Substitutions in a minibinder against a cyclic nucleotide-binding domain

The starting design is a 63-residue minibinder whose two helices lie against a largely helical, nonpolar face of a cyclic nucleotide-binding domain-containing protein from Alphaproteobacteria. All structures and outcomes here are model predictions, and none is an experimental result.

Target: MAHDIVIERKVVAAGEYVFKQGSMGRTAYIVQTGSVDILRRDEEGEDRLLANVGPGSIFGEMALIDESPRMASARAGAGEGATVIVVTEQMFLHKLETCDPFIRKLMHIMAETIRDMSKKQQKGTP

Starting design: MSEEKKEKRKELIEYAKKLFKEFQKIVKKIKEEGGIPSKKQMKELKEIYHQAMKVFIQLMLLQ

Computed backbone of the complex, before any changes:
Amino acid sequence: MAHDIVIERKVVAAGEYVFKQGSMGRTAYIVQTGSVDILRRDEEGEDRLLANVGPGSIFGEMALIDESPRMASARAGAGEGATVIVVTEQMFLHKLETCDPFIRKLMHIMAETIRDMSKKQQKGTP
Amino acid sequence: MSEEKKEKRKELIEYAKKLFKEFQKIVKKIKEEGGIPSKKQMKELKEIYHQAMKVFIQLMLLQ
Repeated sequence: MAHDIVIERKVVAAGEYVFKQGSMGRTAYIVQTGSVDILRRDEEGEDRLLANVGPGSIFGEMALIDESPRMASARAGAGEGATVIVVTEQMFLHKLETCDPFIRKLMHIMAETIRDMSKKQQKGTP
Repeated sequence: MSEEKKEKRKELIEYAKKLFKEFQKIVKKIKEEGGIPSKKQMKELKEIYHQAMKVFIQLMLLQ
């Protein structure tokens, strides 16, 4: 069983937010029980439901890779709410160092390329 | 690891390869056009990188 390390869980009552669009956070989550609504503010400022994700689904994963603010809100679904597994940056970094060498290499190449291309687009070095 | 997990892992790796091919295609086009990416091209590269991150997380969870 690949998940024998200490697992932190978070119980989120129906309608409560795991995180809100625009906030900062360095964790991803996996739905263990219940469901989670993914919401994004439209151009008129109204939250629009993008998805309802159930057990086994991952959300909030951009926070582990990109230091930008949350791109959407995550809210426990109606009824029973949700229990989520917390995926920390520490767990992510550990797994990256021990992951398939091919995937690790691809991730590094893509990240480096994006950094280089971003510098060229900005016409100058900060 | 079960046979079901081994098959899912293979599918994820193949998808990662597909993502990388599309990434490199965009990079090649940027280089052919003078090496400075457009705003749209940068968005495309970042979107592919985001999808690759999701694949990595899924592979992490299969263990």

The binder's first helix follows the target from Asp100 to Met117, and its loop hydrogen-bonds to target Gln121. Its second helix sets Tyr49, Met53 and Phe56 among the target's nonpolar side chains. Each trial alters the incumbent, the best design so far. Substituted residues are always the binder's, and the residues they contact are the target's.

The first trial combines Leu45→Arg, Tyr49→Phe and Lys54→Val on the second helix. Leu45 grazes Ile114 and Met117, Tyr49 sits among Ile65, Met107, Met110, Ala111 and Ile114, and Lys54 forms a salt bridge with Glu61. The complex is predicted to be looser. No reliable binding arrangement emerges, so contacts cannot explain the loss.

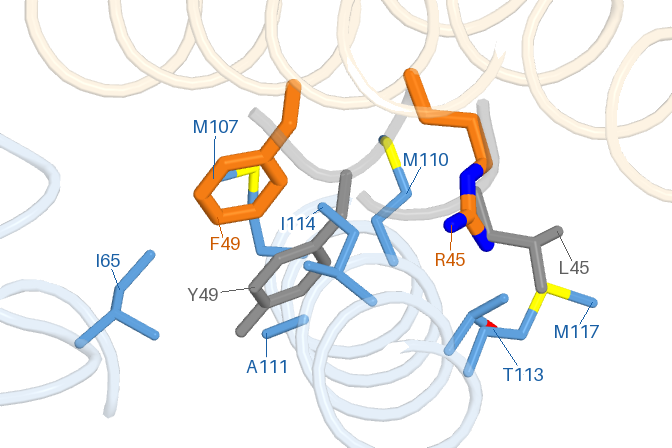
Tyr49→Phe and Leu45→Arg near target Met110, Ile114 and Met117, with old side chains gray, new ones orange and target residues blue. The close-ups each come from a single predicted structure, whose polar contacts are dashed; only those that persist from model to model count as bonds in the text.

Lys46→Val shortens a second-helix residue resting against Ile114. Predicted binding stays about the same. Valine only brushes Ile114, but binder Met42 now reaches it, perhaps compensating.

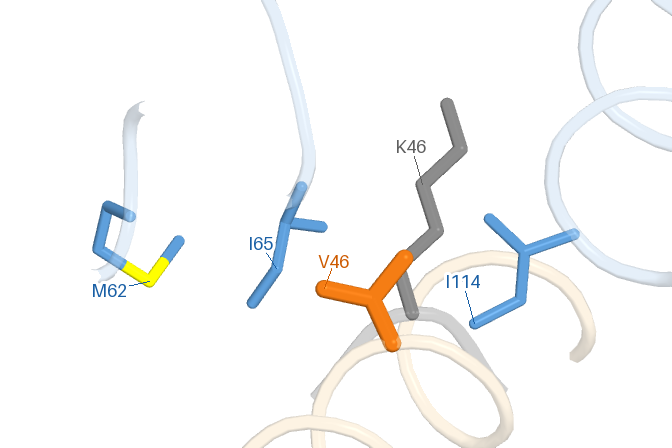
Lys46→Val with target Met62, Ile65 and Ile114.

Pro37→Gln, Met42→Tyr and Met53→Gln come together. Pro37 and Met42 both touch Met117, adding Gln121 and Ser118 respectively, while Met53 meets Ile65, Phe92 and Met107. The binder is expected to bind worse. Its placement becomes uncertain; a polar amide in Met53's greasy surroundings is one possible cause.

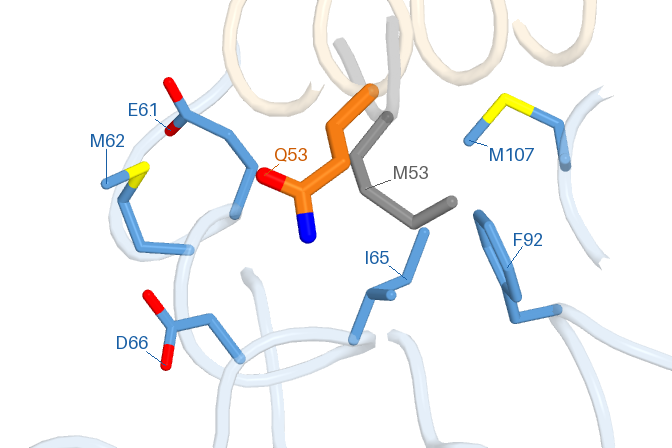
Met53→Gln with target Ile65, Phe92 and Met107.

The next trial makes Phe23→Leu, Met53→His and Leu61→Ile. Phe23, on the first helix, covers Met110, Thr113 and Ile114; Met53 occupies its nonpolar patch; Leu61 has no lasting contact. The modelled complex is looser. Leu23 loses Ile114, His53 keeps methionine's partners and Ile61 reaches Gly56. Reduced coverage or a buried polar ring could be responsible.

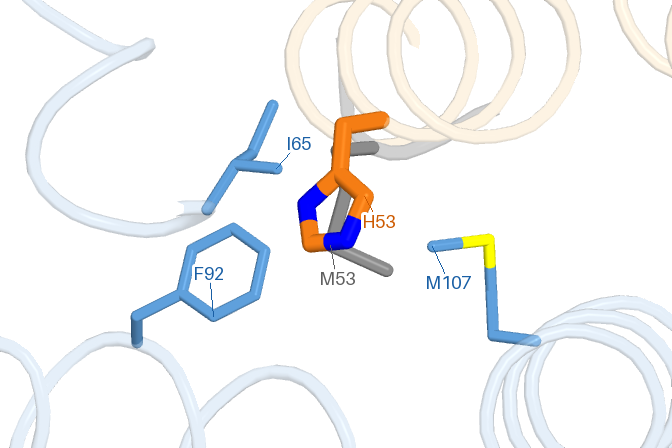
Met53→His with target Ile65, Phe92 and Met107.

Val27→Tyr and Pro37→Leu accompany Leu61→Ile. Val27 skims Thr113 and Met117, Pro37 lies on Met117 with a backbone hydrogen bond to Gln121, and Leu61 is free. Together they weaken predicted binding. The binder cannot be placed reliably, leaving crowding by tyrosine or a slacker loop as conjectures.

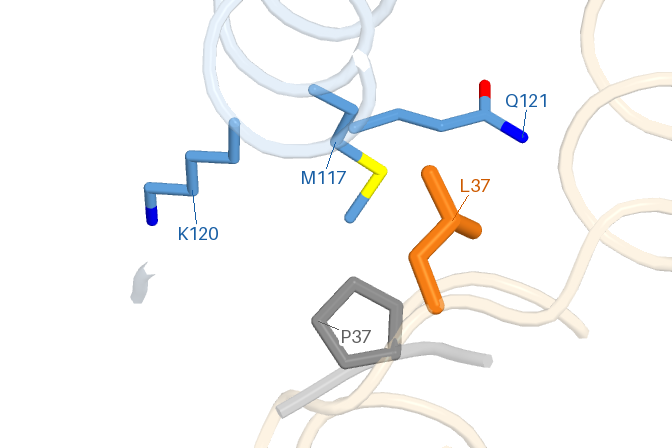
Pro37→Leu with target Met117, Lys120 and Gln121.

Leu59→Ile reshapes a contact with Ile103 near the second helix's end. The binder is expected to bind about as well. Isoleucine only grazes Cys99 and Ile103, suggesting that a snug fit here matters little.

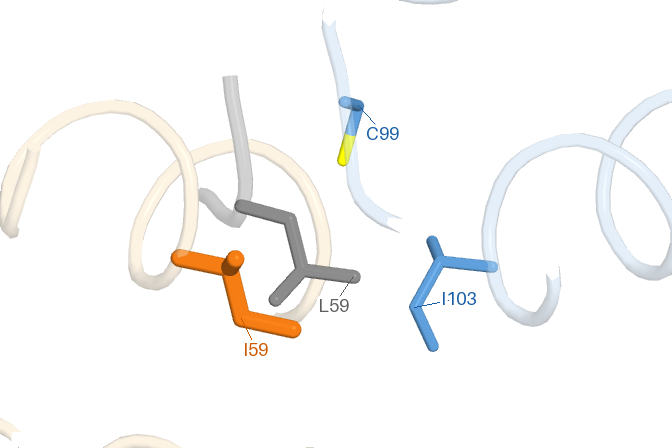
Leu59→Ile with target Cys99 and Ile103.

Ala52→Gln lengthens a residue facing Met107 and Met110. The predicted complex is about as tight as the incumbent's. Glutamine keeps both partners, so there appears to be spare room.

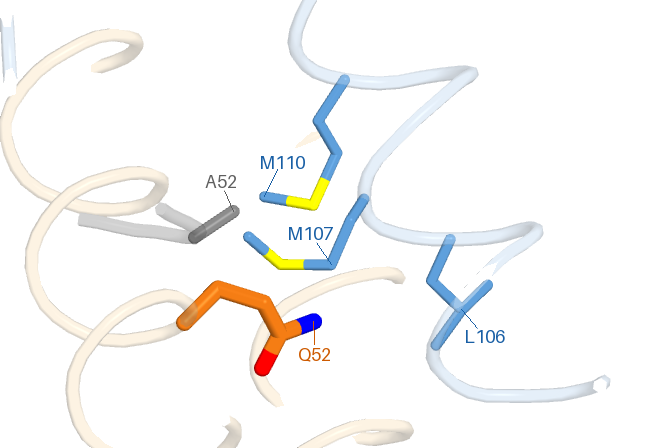
Ala52→Gln with target Leu106, Met107 and Met110.

Arg9→Asn replaces the first helix's salt-bridge partner for Asp100. Predicted binding is essentially unchanged. Asparagine makes no persistent contact; the bridge was probably worth little, as is common where water competes for charges.

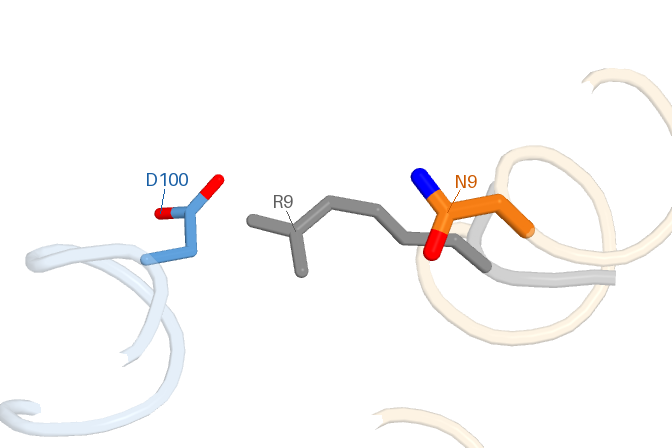
Arg9→Asn with target Asp100.

Ile57→Val trims a methyl group from a second-helix residue touching Ile58. The binder is predicted to bind better, and this becomes the incumbent. Valine reaches both Ile30 and Ile58 on the target's strands, while binder Tyr49 gains Met62 and binder Met53 gains Ile58. The smaller side chain may let the helix settle closer.

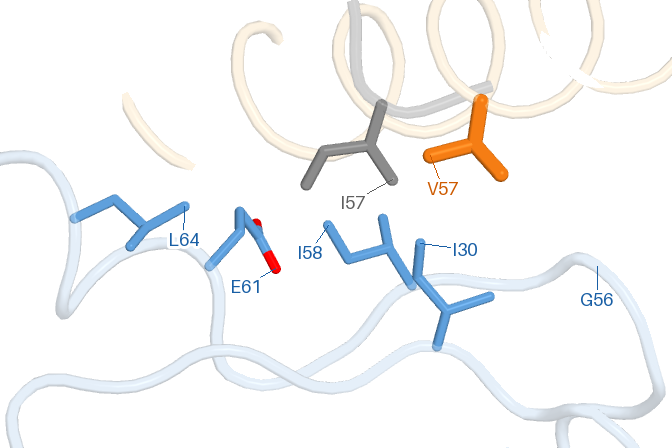
Ile57→Val with target Ile30, Ile58 and Glu61.

Leu61→Lys puts a charge where leucine now brushes Gly56. The modelled complex is no tighter or looser to speak of. Lysine makes the same glancing contact, its charge presumably remaining in water.

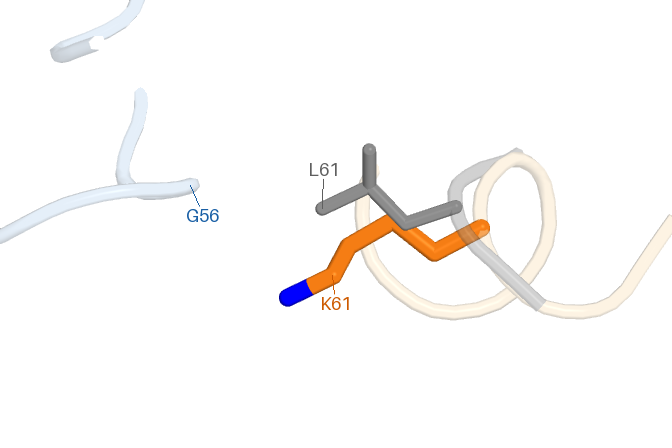
Leu61→Lys with target Gly56.

Lys46→Arg joins Tyr49→Phe and Lys54→Val. In the incumbent, Lys46 touches Met62 and Ile114, Tyr49 fills the hollow between Met62 and Ile114, and Lys54 merely skims Ile58. The set strengthens predicted binding and is carried forward. Arg46 lies against Met62 and Met71 and hydrogen-bonds to Ser118, Phe49 keeps tyrosine's partners and adds Glu61, and Val54 still skims Ile58. Arginine's reach and removal of a hydroxyl from nonpolar surroundings may both help, though neither is isolated. The two substitutions shared with the first trial cast suspicion on Leu45→Arg there, although the background also differs.

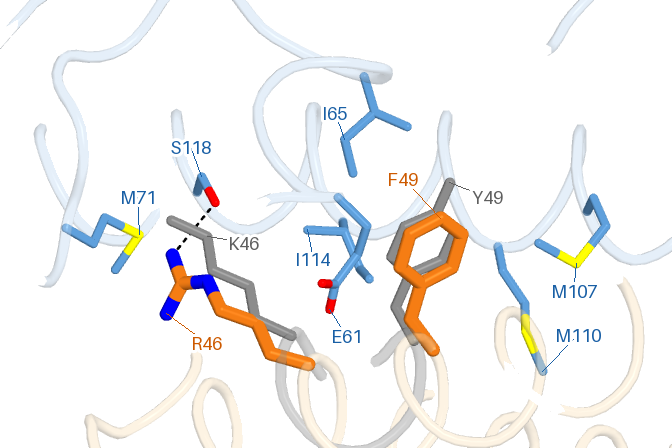
Tyr49→Phe and Lys46→Arg with target Ile65, Met71, Met110 and Ser118.

Phe20→Glu puts an acid in place of a first-helix ring covering Leu106, Ile109 and Met110. The binder is expected to bind better, and Glu20 is kept. It touches Phe102 and Leu106, while binder Ala16 gains Phe102 and binder Ile13 gains Asp100. The helix may seat differently without the ring, but the contacts do not fully explain the gain.

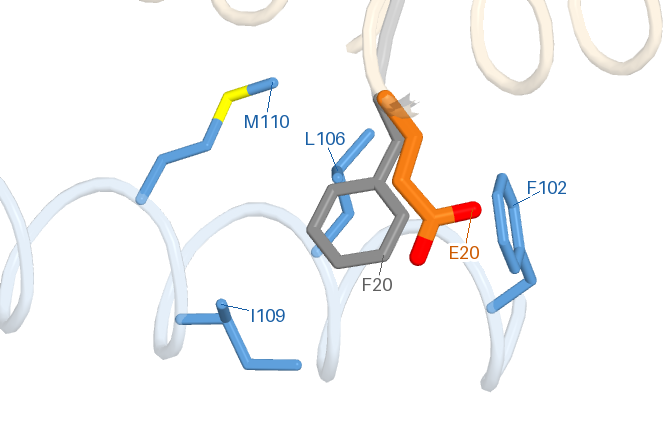
Phe20→Glu with target Phe102, Leu106, Ile109 and Met110.

His50→Gln, Ala52→Thr and Val57→Leu all alter the second helix. His50 touches Ile58 and hydrogen-bonds to Glu61, Ala52 meets Met110, and Val57 meets Ile30 and Ile58. The predicted complex is far looser. Gln50 keeps the hydrogen bond but loses Ile58, Thr52 adds Leu106 and Met107, and Leu57 keeps valine's partners. Extra bulk at 57 is a suspect, given the earlier benefit of trimming it, but remains unproven.

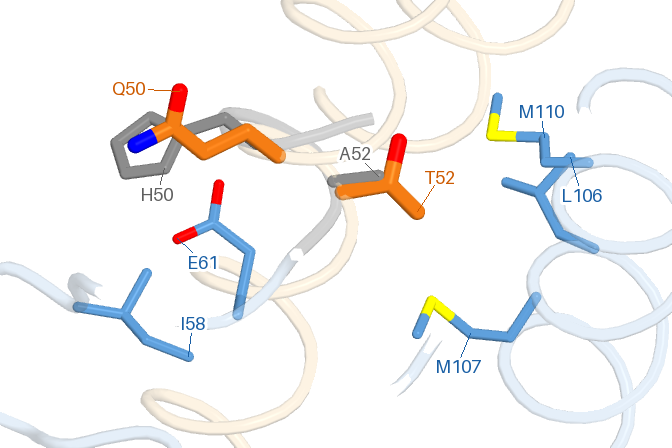
His50→Gln and Ala52→Thr with target Ile58, Glu61, Met107 and Met110.

Glu20→Lys, Ile36→Met and Phe56→Tyr follow. Glu20 touches Phe102 and Leu106, loop residue Ile36 touches Gly124, and Phe56 nestles among Phe92, Lys95, Leu96, Cys99 and Ile103. Predicted binding weakens greatly. All those contacts persist, Met36 adds Lys120, and Tyr56 hydrogen-bonds to the backbone of Leu96. That bond may not repay the cost of burying a hydroxyl.

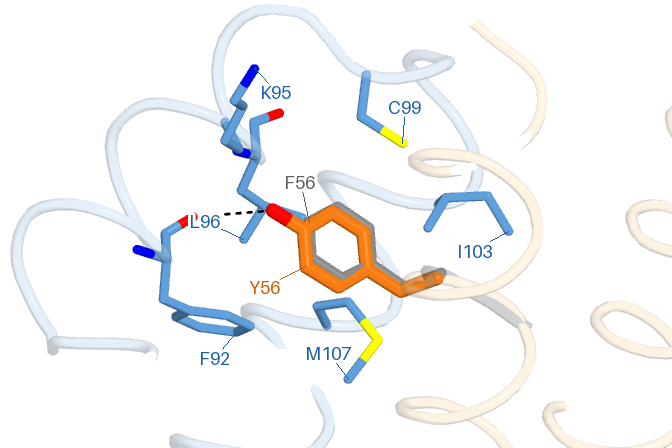
Phe56→Tyr with target Phe92, Lys95, Leu96, Cys99 and Ile103.

Ser38→Gln comes with Ala52→Tyr and Val54→Tyr. Ser38 has a backbone hydrogen bond with Gln121, Ala52 meets Met110, and Val54 grazes Ile58. The binder is expected to bind about equally well. Gln38 loses its bond, Tyr52 spreads over Ile103, Leu106, Met107 and Met110 and hydrogen-bonds to Ile103's backbone, and Tyr54 reaches Ser57. Gains and losses may cancel.

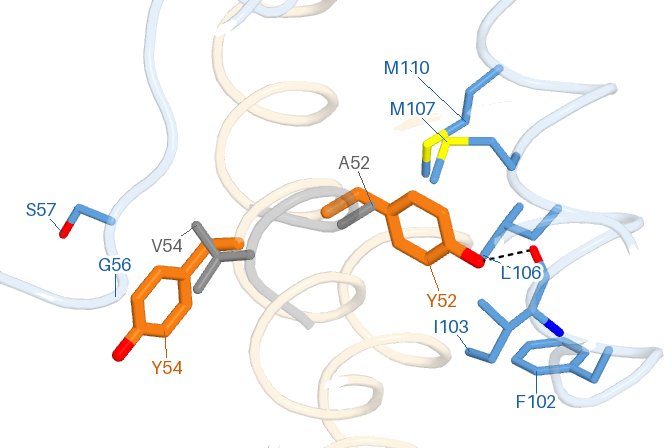
Ala52→Tyr and Val54→Tyr with target Ser57, Ile103, Leu106 and Met110.

Phe23→His makes the ring over Met110, Thr113 and Ile114 polar. The modelled complex is about as tight as before. Histidine loses Ile114 but hydrogen-bonds to Thr113, apparently an even trade.

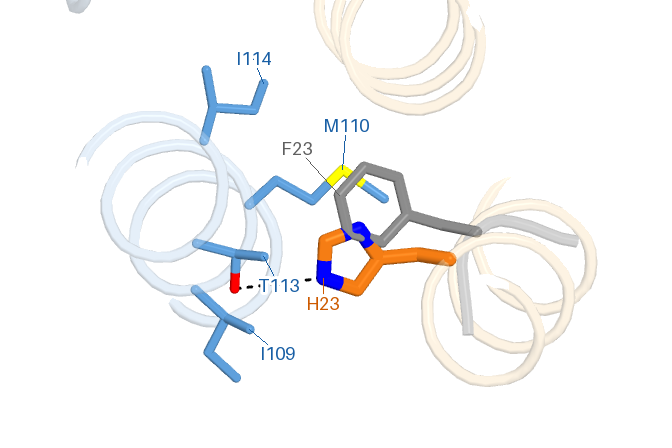
Phe23→His with target Met110, Thr113 and Ile114.

Lys17→Arg, Arg46→Leu and Phe49→Lys are tried together. Lys17 rests against Phe102, Arg46 against Met62 and Met71, and Phe49 in the central hollow. Predicted binding becomes far weaker. Arg17 keeps Phe102 and Leu46 reaches only Ile114. Lys49 retains Met110 and Ile114 and forms a salt bridge with Glu61, while binder His50 loses its hold on that glutamate. A charge in this nonpolar hollow is a likely cost.

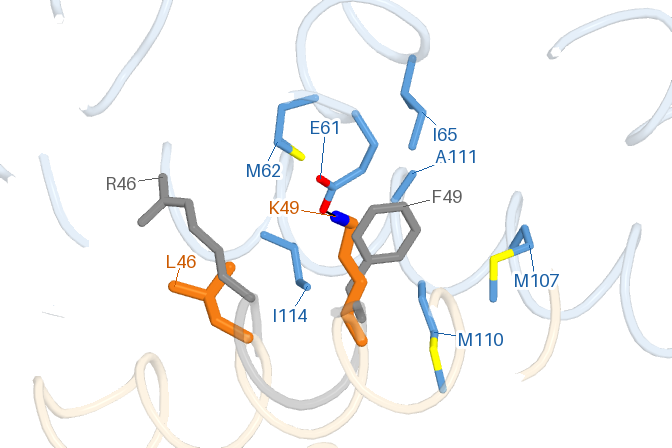
Phe49→Lys and Arg46→Leu with target Glu61, Met62, Met110 and Ile114.

Glu20→Lys is combined with Phe49→Val and Val57→Ala, changing the residues against Phe102 and Leu106, in the hollow, and against Ile30 and Ile58, respectively. The binder is predicted to bind about the same. Lys20 and Ala57 keep their partners, while Val49 retains only Met62, Met110 and Ile114. This suggests that nonpolar character matters more than size at 49, and that Glu20→Lys alone does not explain the earlier large loss.

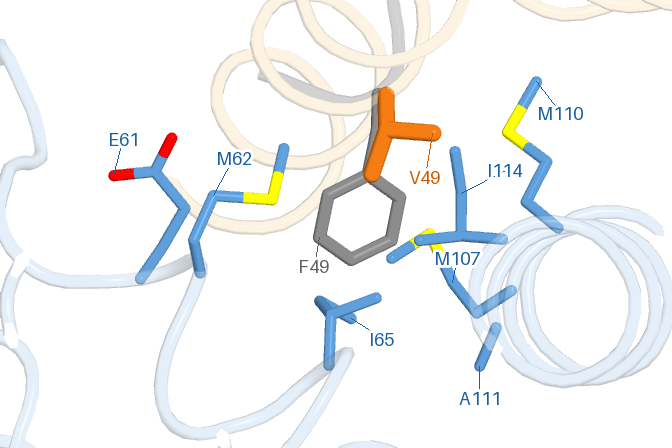
Phe49→Val with target Met62, Met110 and Ile114.

The best design carries Phe20→Glu, Lys46→Arg, Tyr49→Phe, Lys54→Val and Ile57→Val. It is predicted to bind far better than the start, with a confidently modelled interface.

Final design: MSEEKKEKRKELIEYAKKLEKEFQKIVKKIKEEGGIPSKKQMKELREIFHQAMVVFVQLMLLQ

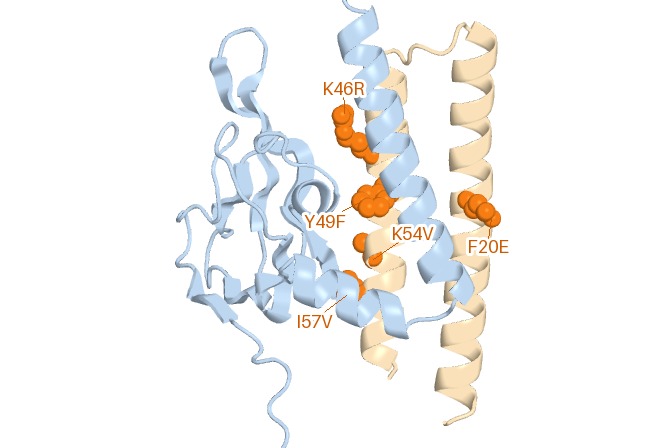
The final complex, with the target pale blue, the binder pale orange and side chains differing from the start as orange spheres.

The predictions favor a nonpolar core along the binder's second helix: phenylalanine at 49 between target Met62 and Ile114, methionine at 53 against target Phe92 and Met107, phenylalanine at 56 beside target Leu96 and Ile103, and a small side chain such as valine at 57 against target Ile30 and Ile58. Around this core, the best design uses Arg46 to reach target Met71, His50 to hydrogen-bond with target Glu61, and Pro37 and Met42 to cover target Met117. At binder position 20, glutamate is favored over phenylalanine, while 23 accepts either phenylalanine or histidine. Binder positions 9, 52, 59 and 61 tolerate some change.

The predictions argue against charge at binder position 49, polar groups at 53 or 56, extra bulk at 57 and replacing Pro37, although each warning rests largely on combined substitutions. An added hydrogen bond or salt bridge does not by itself improve predicted binding.